Scientist: The target is a GntR family transcriptional regulator from Clostridium: MNEFTIKKNKSYYEQAYHSIKKMIFDGIFENGEFICETKIAQQFNTSRSPVREAIRTLEMEGLLIKEGRKFKVYEPTKEDMQQIFECKQGLEFMTVKLATERASDKELNEIQQALKEVEDKIKETDYQLSNDVILMNIKFHDLILKYSKNTRIKNQLDNLKSLVYFYRIITLSEKDRFREIYEQHVEIFNFMKKRDAKRSAEMMFYHIQCDMDHVKMLIEK

The starting minibinder is: MSLYQNGMQYYDLIETAKEKGIDEKKALKIIQPYLDLILEALKTGDPDIVKKEDYDEVLKQLQ

Backbone model:
Amino acid sequence: MNEFTIKKNKSYYEQAYHSIKKMIFDGIFENGEFICETKIAQQFNTSRSPVREAIRTLEMEGLLIKEGRKFKVYEPTKEDMQQIFECKQGLEFMTVKLATERASDKELNEIQQALKEVEDKIKETDYQLSNDVILMNIKFHDLILKYSKNTRIKNQLDNLKSLVYFYRIITLSEKDRFREIYEQHVEIFNFMKKRDAKRSAEMMFYHIQCDMDHVKMLIEK
Amino acid sequence: MSLYQNGMQYYDLIETAKEKGIDEKKALKIIQPYLDLILEALKTGDPDIVKKEDYDEVLKQLQ
Repeated sequence: MNEFTIKKNKSYYEQAYHSIKKMIFDGIFENGEFICETKIAQQFNTSRSPVREAIRTLEMEGLLIKEGRKFKVYEPTKEDMQQIFECKQGLEFMTVKLATERASDKELNEIQQALKEVEDKIKETDYQLSNDVILMNIKFHDLILKYSKNTRIKNQLDNLKSLVYFYRIITLSEKDRFREIYEQHVEIFNFMKKRDAKRSAEMMFYHIQCDMDHVKMLIEK
Repeated sequence: MSLYQNGMQYYDLIETAKEKGIDEKKALKIIQPYLDLILEALKTGDPDIVKKEDYDEVLKQLQ
């Protein structure tokens, strides 16, 4: 055996992935429309395998949802959003508990610095939302997850990451809720600094409950 | 286009900038006008304020 083959399916997979994603973003596939794997493969003049893999990647990213044996363009329902937040609550309760127990003082200082960056931005802009604020807010949760030192929880929370961006735009866009988010993050960290794992985790659970209640209120309107 | 899809496009732009290795500060400047459109859509309740051309333009600027 003198040769090995570079896998051509990866290139077809990447083309299928980007093409389907663009079709969703362009509105060629409408919300709730079922995606036909065979029809797409015919349209792309390719086999079903790279199309199936692209569809599964798009489902993991939150653009498609599996319904039975079929996939459709995902649009969150109020009930599905509630179930997602319930999962997030339980998982992040544990990330804070574990990070409070496991993070070094140096690692806690990194979390404190992330809060300081948000505080500085709030003082500069009076709670005006920007890309920086969204990323800094997500960083607070990401550092806690990292310093929980539990990769199994990380893998589960990573599946919800695209949704986190969506709801953070919603929650941080309201000045009163933005202020509450910052104040709640500071309170969570204060319990972490005291190494009070129980109270830090309870505060995180309450914080995510407030996020869920806020998002539900806006979706209902 | 729905607000959820607008948010997914925003997430895609952020991740694309990271994948291409674009300086974060530069990338965020390029993406900021897209976020501003999403915020207007959210305030008015009209997700059609964010158009596909807006996403395409930002994606193009991310090289």

Colleague: Every structure here, and every gain, loss or tie, is a computational estimate rather than a measurement.

Scientist: Binder Leu28 rests on target Asn131, Asp132 and Leu135, Ile31 grazes Asn131, and Leu42 meets Ile170. Is Leu28→Phe + Ile31→Met + Leu42→Thr an improvement or a regression?

Colleague: A large predicted regression. The new residues keep the same partners, but binder Leu35 loses target Ile169. Small, polar threonine may cover Ile170 poorly, though the mutations can't be separated.

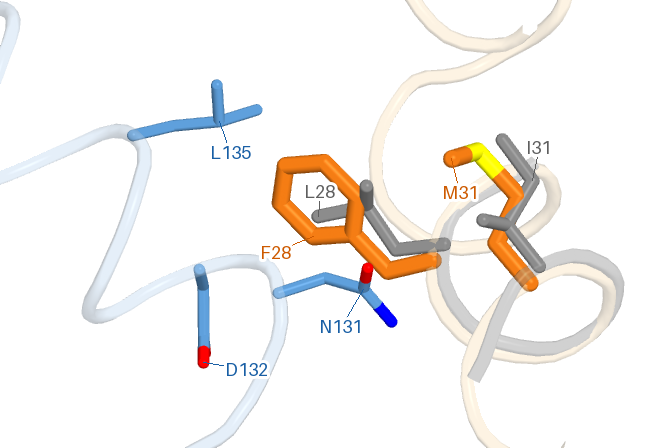
Leu28→Phe + Ile31→Met by target Asn131, Asp132 and Leu135, with old side chains gray, new ones orange and target residues blue. Each close-up shows one of several predicted models, with close polar atoms joined by dashes; a bond that most other predictions lack is treated as absent in the text.

Scientist: Binder Tyr10 touches target Asn131, Ile134, Tyr165 and Ile169, Asp12 salt-bridges Lys21, and Leu42 meets Ile170. Is binding lost with Tyr10→His + Asp12→Tyr + Leu42→Ile?

Colleague: No, a gain is predicted, making this the current lead. His10 hydrogen-bonds to target Asn131 and Tyr165, Tyr12 lies against Lys22 and Phe25, and Ile42 keeps Ile170. The new packing may outweigh the lost salt bridge.

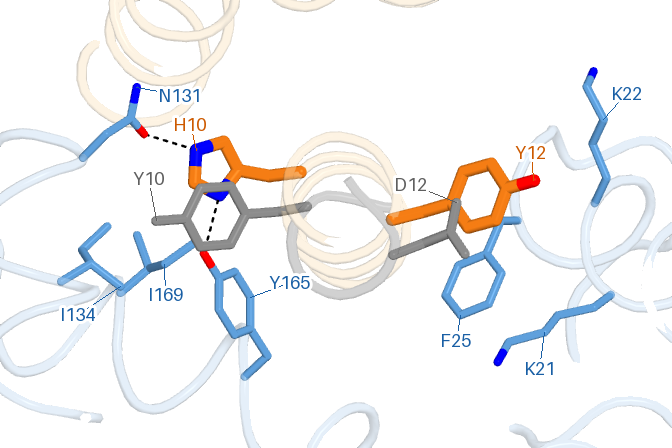
Tyr10→His + Asp12→Tyr near target Lys21, Phe25, Asn131 and Tyr165.

Scientist: Binder Gln9 bonds to target Phe25's backbone, Glu24 grazes Leu135, and Leu28 covers Asn131, Asp132 and Leu135. Does Gln9→Asn + Glu24→Gln + Leu28→Asn strengthen binding?

Colleague: No, predicted binding stays about the same, so the current lead stands. Asn28 hydrogen-bonds to target Asp132 and Gln24 settles against Leu135, while Asn9 loses the backbone bond. These may cancel out.

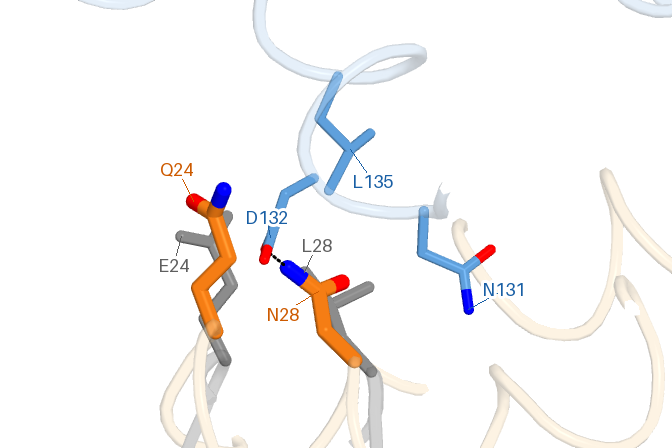
Leu28→Asn + Glu24→Gln near target Asn131, Asp132 and Leu135.

Scientist: Binder Tyr11 lies against target Phe25, Ser162 and Tyr165, Leu28 against Asn131, Asp132 and Leu135, and Leu35 against Ser130, Asn131 and Ile134. What happens with Tyr11→Phe + Leu28→Ser + Leu35→Glu?

Colleague: Predicted binding drops sharply, and no reliable bound arrangement emerges. Burying a charge beside target Ile134 could be costly, but that is a guess.

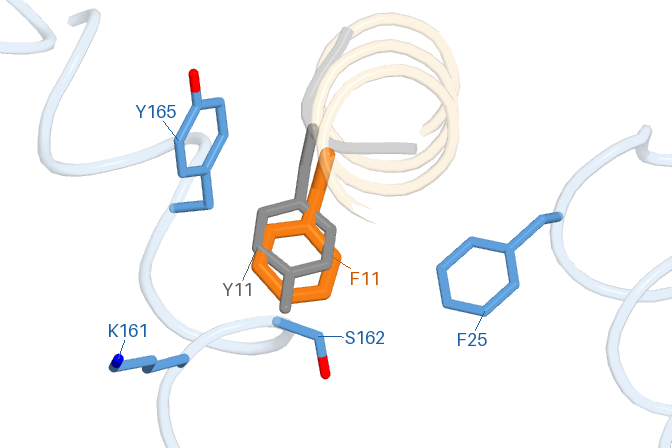
Tyr11→Phe, with target Phe25, Ser162 and Tyr165.

Scientist: Binder Tyr4 contacts target Tyr74, Pro76, Phe166 and Tyr167, and bonds to Leu163's backbone. What is expected from Tyr4→Thr + Tyr11→Phe + Leu28→Phe, which also revisits those two previous sites?

Colleague: Probably much weaker binding. Thr4 keeps only target Pro76 and Phe166, Phe11 loses Phe25, and Phe28 finds no new partner. Threonine seems too short for this largely aromatic pocket.

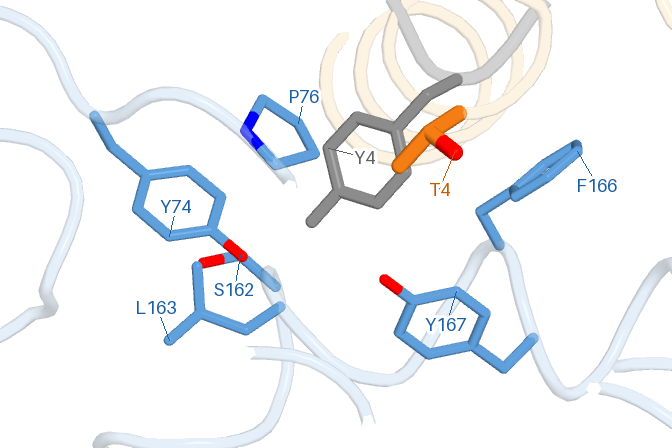
Tyr4→Thr among target Tyr74, Pro76, Phe166 and Tyr167.

Scientist: Besides Tyr4 in that pocket, binder Gln32 touches target Ser130 and bonds to Asn131, and Tyr55 bonds to Asp26. Does binding go down after Tyr4→Leu + Gln32→Asn + Tyr55→Phe?

Colleague: Yes, steeply, in the prediction. Leu4 misses target Tyr74 and Leu163, Asn32 loses Ser130 and Asn131's backbone, and Phe55 can't hydrogen-bond to Asp26. Greasy bulk apparently doesn't replace those polar links.

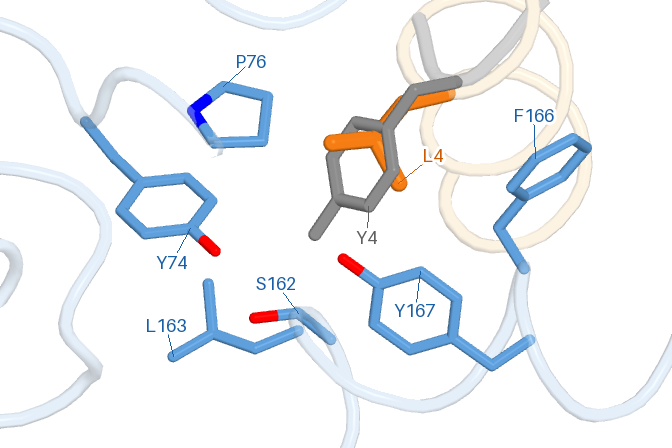
Tyr4→Leu among target Tyr74, Leu163 and Phe166.

Scientist: Binder Glu19 just brushes target His18, while Tyr11 and Tyr55 sit as before. Is Tyr11→His + Glu19→Tyr + Tyr55→Glu better or worse than the current lead?

Colleague: Worse, as modelled. Tyr19 bonds to target Glu14, but His11 loses Phe25. Glu55 forms a salt bridge with Lys22 yet sits near Asp26, where repulsion may offset it.

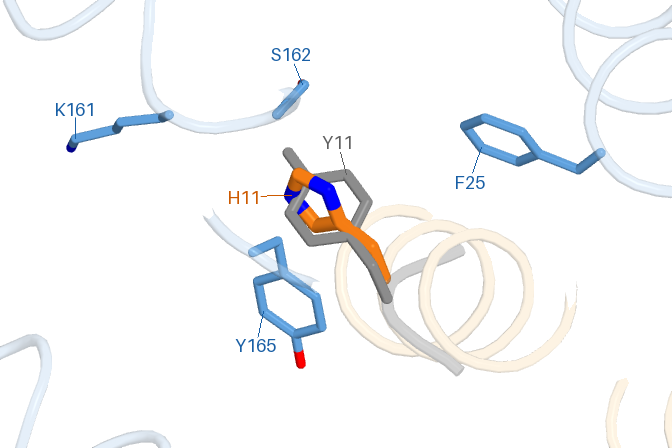
Tyr11→His, with target Phe25, Ser162 and Tyr165.

Scientist: Binder Tyr11 reaches target Phe25, Glu24 grazes Leu135, and Ile42 covers Ile170. Do we lose binding with Tyr11→Leu + Glu24→Met + Ile42→Asn?

Colleague: Yes, a large decline is predicted. Leu11 loses target Phe25, Met24 has no stable partner, and Asn42 trades Ile170 for a hydrogen bond to Ser173. Lost hydrophobic packing is a plausible cause.

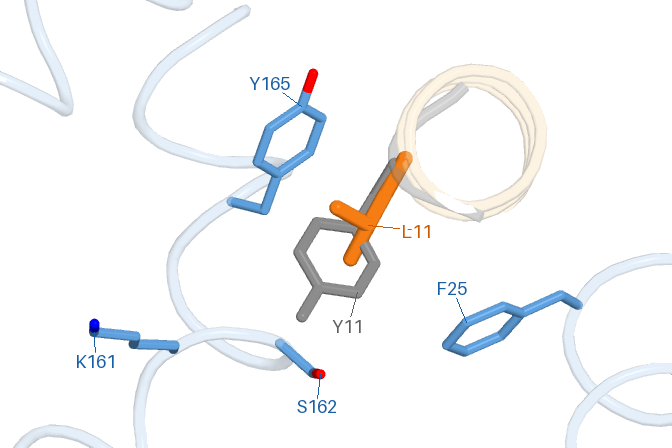
Tyr11→Leu, with target Phe25, Ser162 and Tyr165.

Scientist: Binder Gln9 bonds to target Phe25's backbone, while Ile31 and Lys52 only skim Asn131 and Asp26, respectively. Does Gln9→Arg + Ile31→Val + Lys52→Glu tighten binding?

Colleague: No, computed binding weakens. Arg9 adds a bond to target Asp26's backbone, Val31 still skims Asn131, and Glu52 disengages. Binder Gln5 loses its bond to target Ile24, but the contacts don't clearly explain the decline.

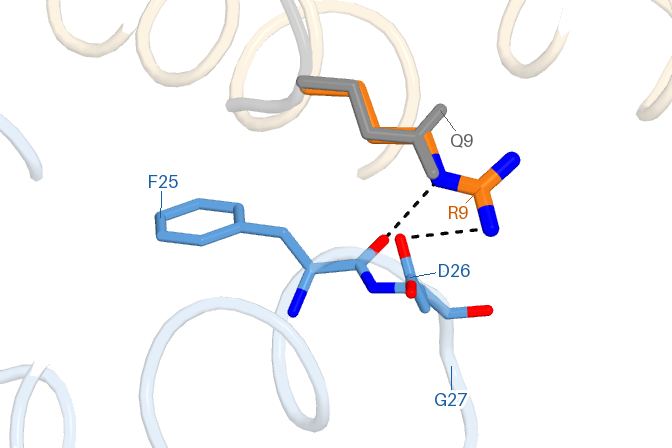
Gln9→Arg beside target Phe25 and Asp26.

Scientist: Binder Met8 touches target Phe25 and Ser162, Ile14 grazes Leu135 and Tyr165, and Leu28 covers Asn131, Asp132 and Leu135. What happens if we introduce Met8→Gln + Ile14→Val + Leu28→Asn?

Colleague: Predicted binding increases, and this becomes the current lead. Gln8 keeps target Phe25 and hydrogen-bonds to Asn31, Val14 rests on Leu135, and Asn28 bonds to Asn131. Amides seem to suit these polar neighbours, though Asn28 also appeared in the earlier tie.

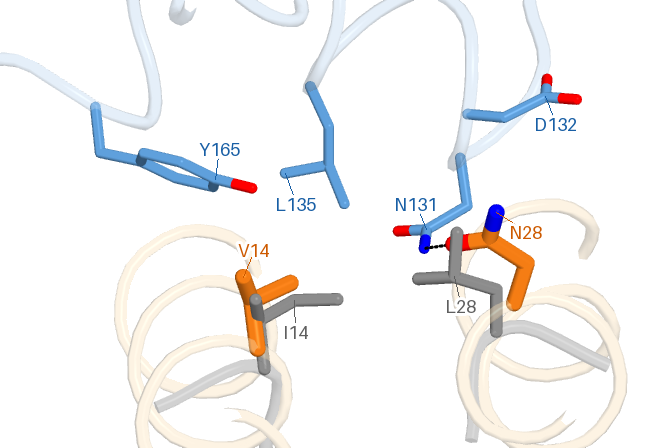
Leu28→Asn + Ile14→Val near target Asn131, Asp132 and Leu135.

Scientist: Binder Met1 brushes target Asp26 and Gly27, Ser2 brushes Asn31, and Tyr12 covers Lys22 and Phe25. What should we expect from Met1→Lys + Ser2→Asn + Tyr12→Leu?

Colleague: Probably diminished binding. Lys1 loses touch with the target, while Asn2 and Leu12 keep the same partners. The contacts say little, though leucine may cover Phe25 less well than a ring.

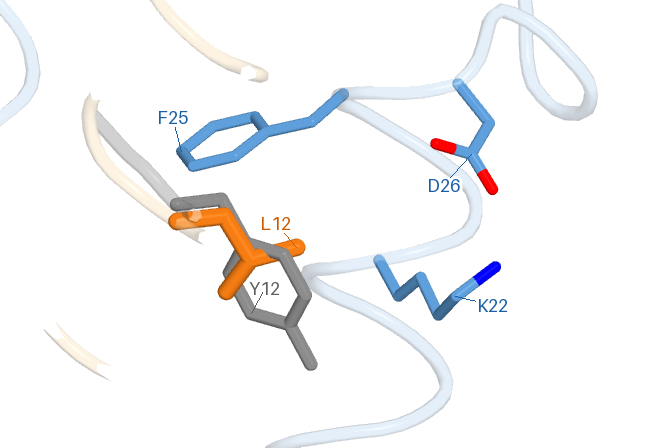
Tyr12→Leu against target Lys22 and Phe25.

Scientist: Binder Tyr4 fills its pocket, Tyr55 bonds to target Asp26, and Tyr11 now touches Lys161 besides Phe25, Ser162 and Tyr165. Does binding fall after Tyr4→Met + Tyr11→His + Tyr55→Ala?

Colleague: Yes, it is predicted to fall a long way. Met4 loses target Tyr74 and Leu163, His11 keeps only Tyr165, and Ala55 makes no lasting contact. The tyrosines' reach and hydroxyls probably both matter.

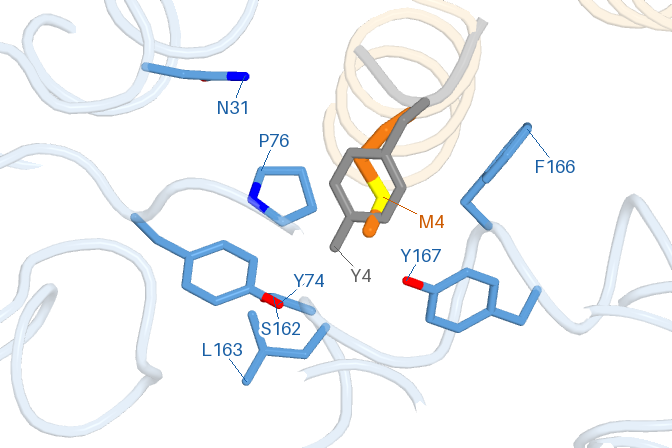
Tyr4→Met among target Tyr74, Leu163 and Phe166.

Scientist: Binder Tyr34 and Asp36 have no stable target partners, and Ile38 grazes target Ile169. Is Tyr34→Phe + Asp36→Asn + Ile38→Leu a step forward or back?

Colleague: A predicted step forward, giving a new current lead. Phe34 and Asn36 remain uninvolved, while Leu38 nestles against target Ile169, perhaps because its branching fits better. Binder Gln5 also gains target Phe29 and Glu30, so the credit is uncertain.

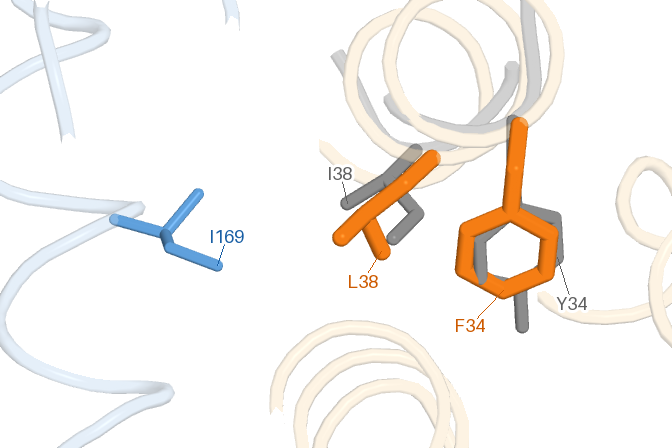
Ile38→Leu + Tyr34→Phe, with target Ile169.

Scientist: Binder Gln5 contacts the target loop from Gly27 to Asn31, Tyr12 covers Lys22 and Phe25, and Ile42 meets Phe166 and Ile170. Is binding lost with Gln5→His + Tyr12→Asp + Ile42→Met?

Colleague: Yes, modelled binding declines. His5 moves to target Val73, Tyr74 and Glu75, Asp12 regains the Lys21 salt bridge, and Met42 swaps Phe166 for Ile169. Binder Tyr4 loses target Leu163 and Tyr167, suggesting that the first helix sits less favorably.

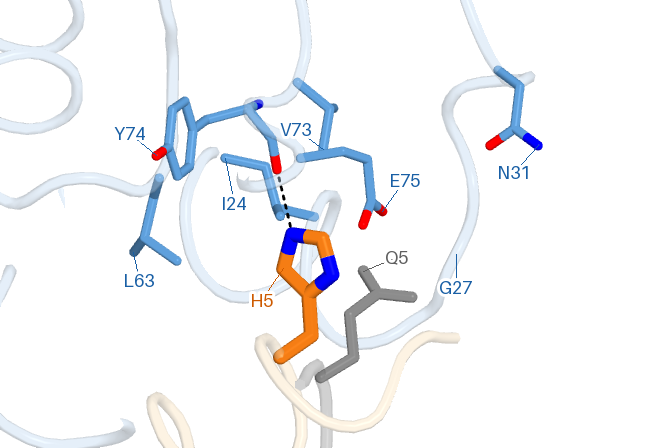
Gln5→His near target Gly27, Asn31, Tyr74 and Glu75.

Scientist: Binder Gln9 now bonds to target Asp26's backbone, Ile22 has no regular target partner, and Gln32 engages Ser130 and Asn131. Does Gln9→Asn + Ile22→Val + Gln32→Asp strengthen binding?

Colleague: No, predicted binding gets weaker. Asn9 loses its bond, Val22 stays uninvolved, and Asp32 keeps target Asn131's backbone but loses Ser130. The shorter side chains may lack the reach.

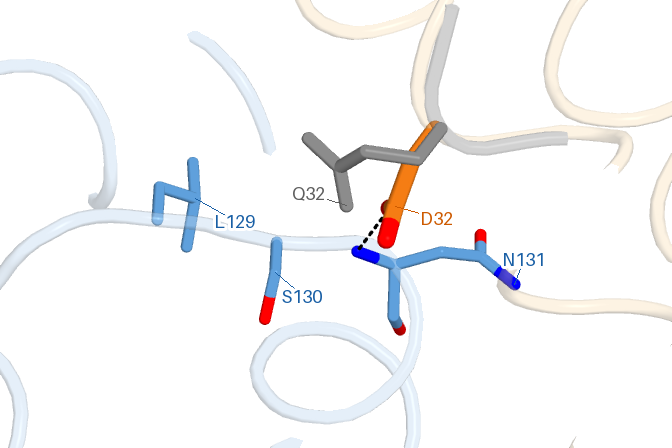
Gln32→Asp beside target Ser130 and Asn131.

Scientist: Which design is best overall?

Colleague: The current lead, predicted to bind far better than the start. It combines Tyr10→His + Asp12→Tyr + Leu42→Ile, then Met8→Gln + Ile14→Val + Leu28→Asn, then Tyr34→Phe + Asp36→Asn + Ile38→Leu: MSLYQNGQQHYYLVETAKEKGIDEKKANKIIQPFLNLLLEAIKTGDPDIVKKEDYDEVLKQLQ

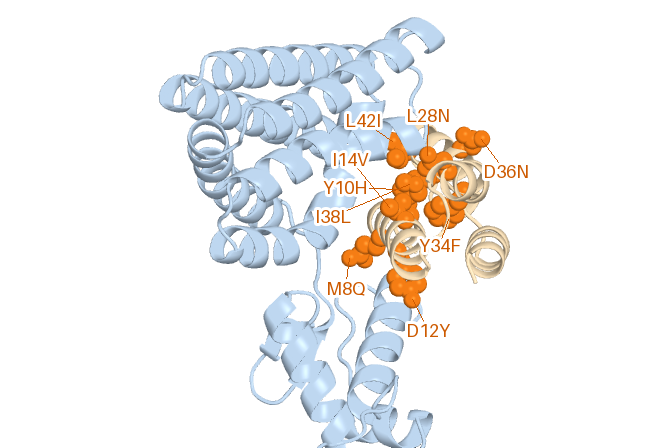
The final complex, with the target pale blue, the binder pale orange and side chains that differ from the start as orange spheres.

Scientist: So what does this target want?

Colleague: Mutations always came in groups, so each preference is an inference. The predictions favor tyrosine at binder position 4 for the target pocket around Tyr74 and Phe166, at 11 and 12 around Phe25, and at 55 beside Asp26.

They favor uncharged hydrogen-bonding side chains at the polar sites: binder Gln5, Gln8 and Gln9 along target Phe25 to Asn31, and His10, Asn28 and Gln32 around Asn131. Aliphatic residues suit the greasy patches, with binder Val14 on target Leu135, Leu35 on Ile134, Leu38 on Ile169 and Ile42 on Ile170.

They disfavor replacing those tyrosines, shortening Gln32, putting phenylalanine at 28, or making 35 or 42 polar. A new salt bridge alone is no assurance of better predicted binding.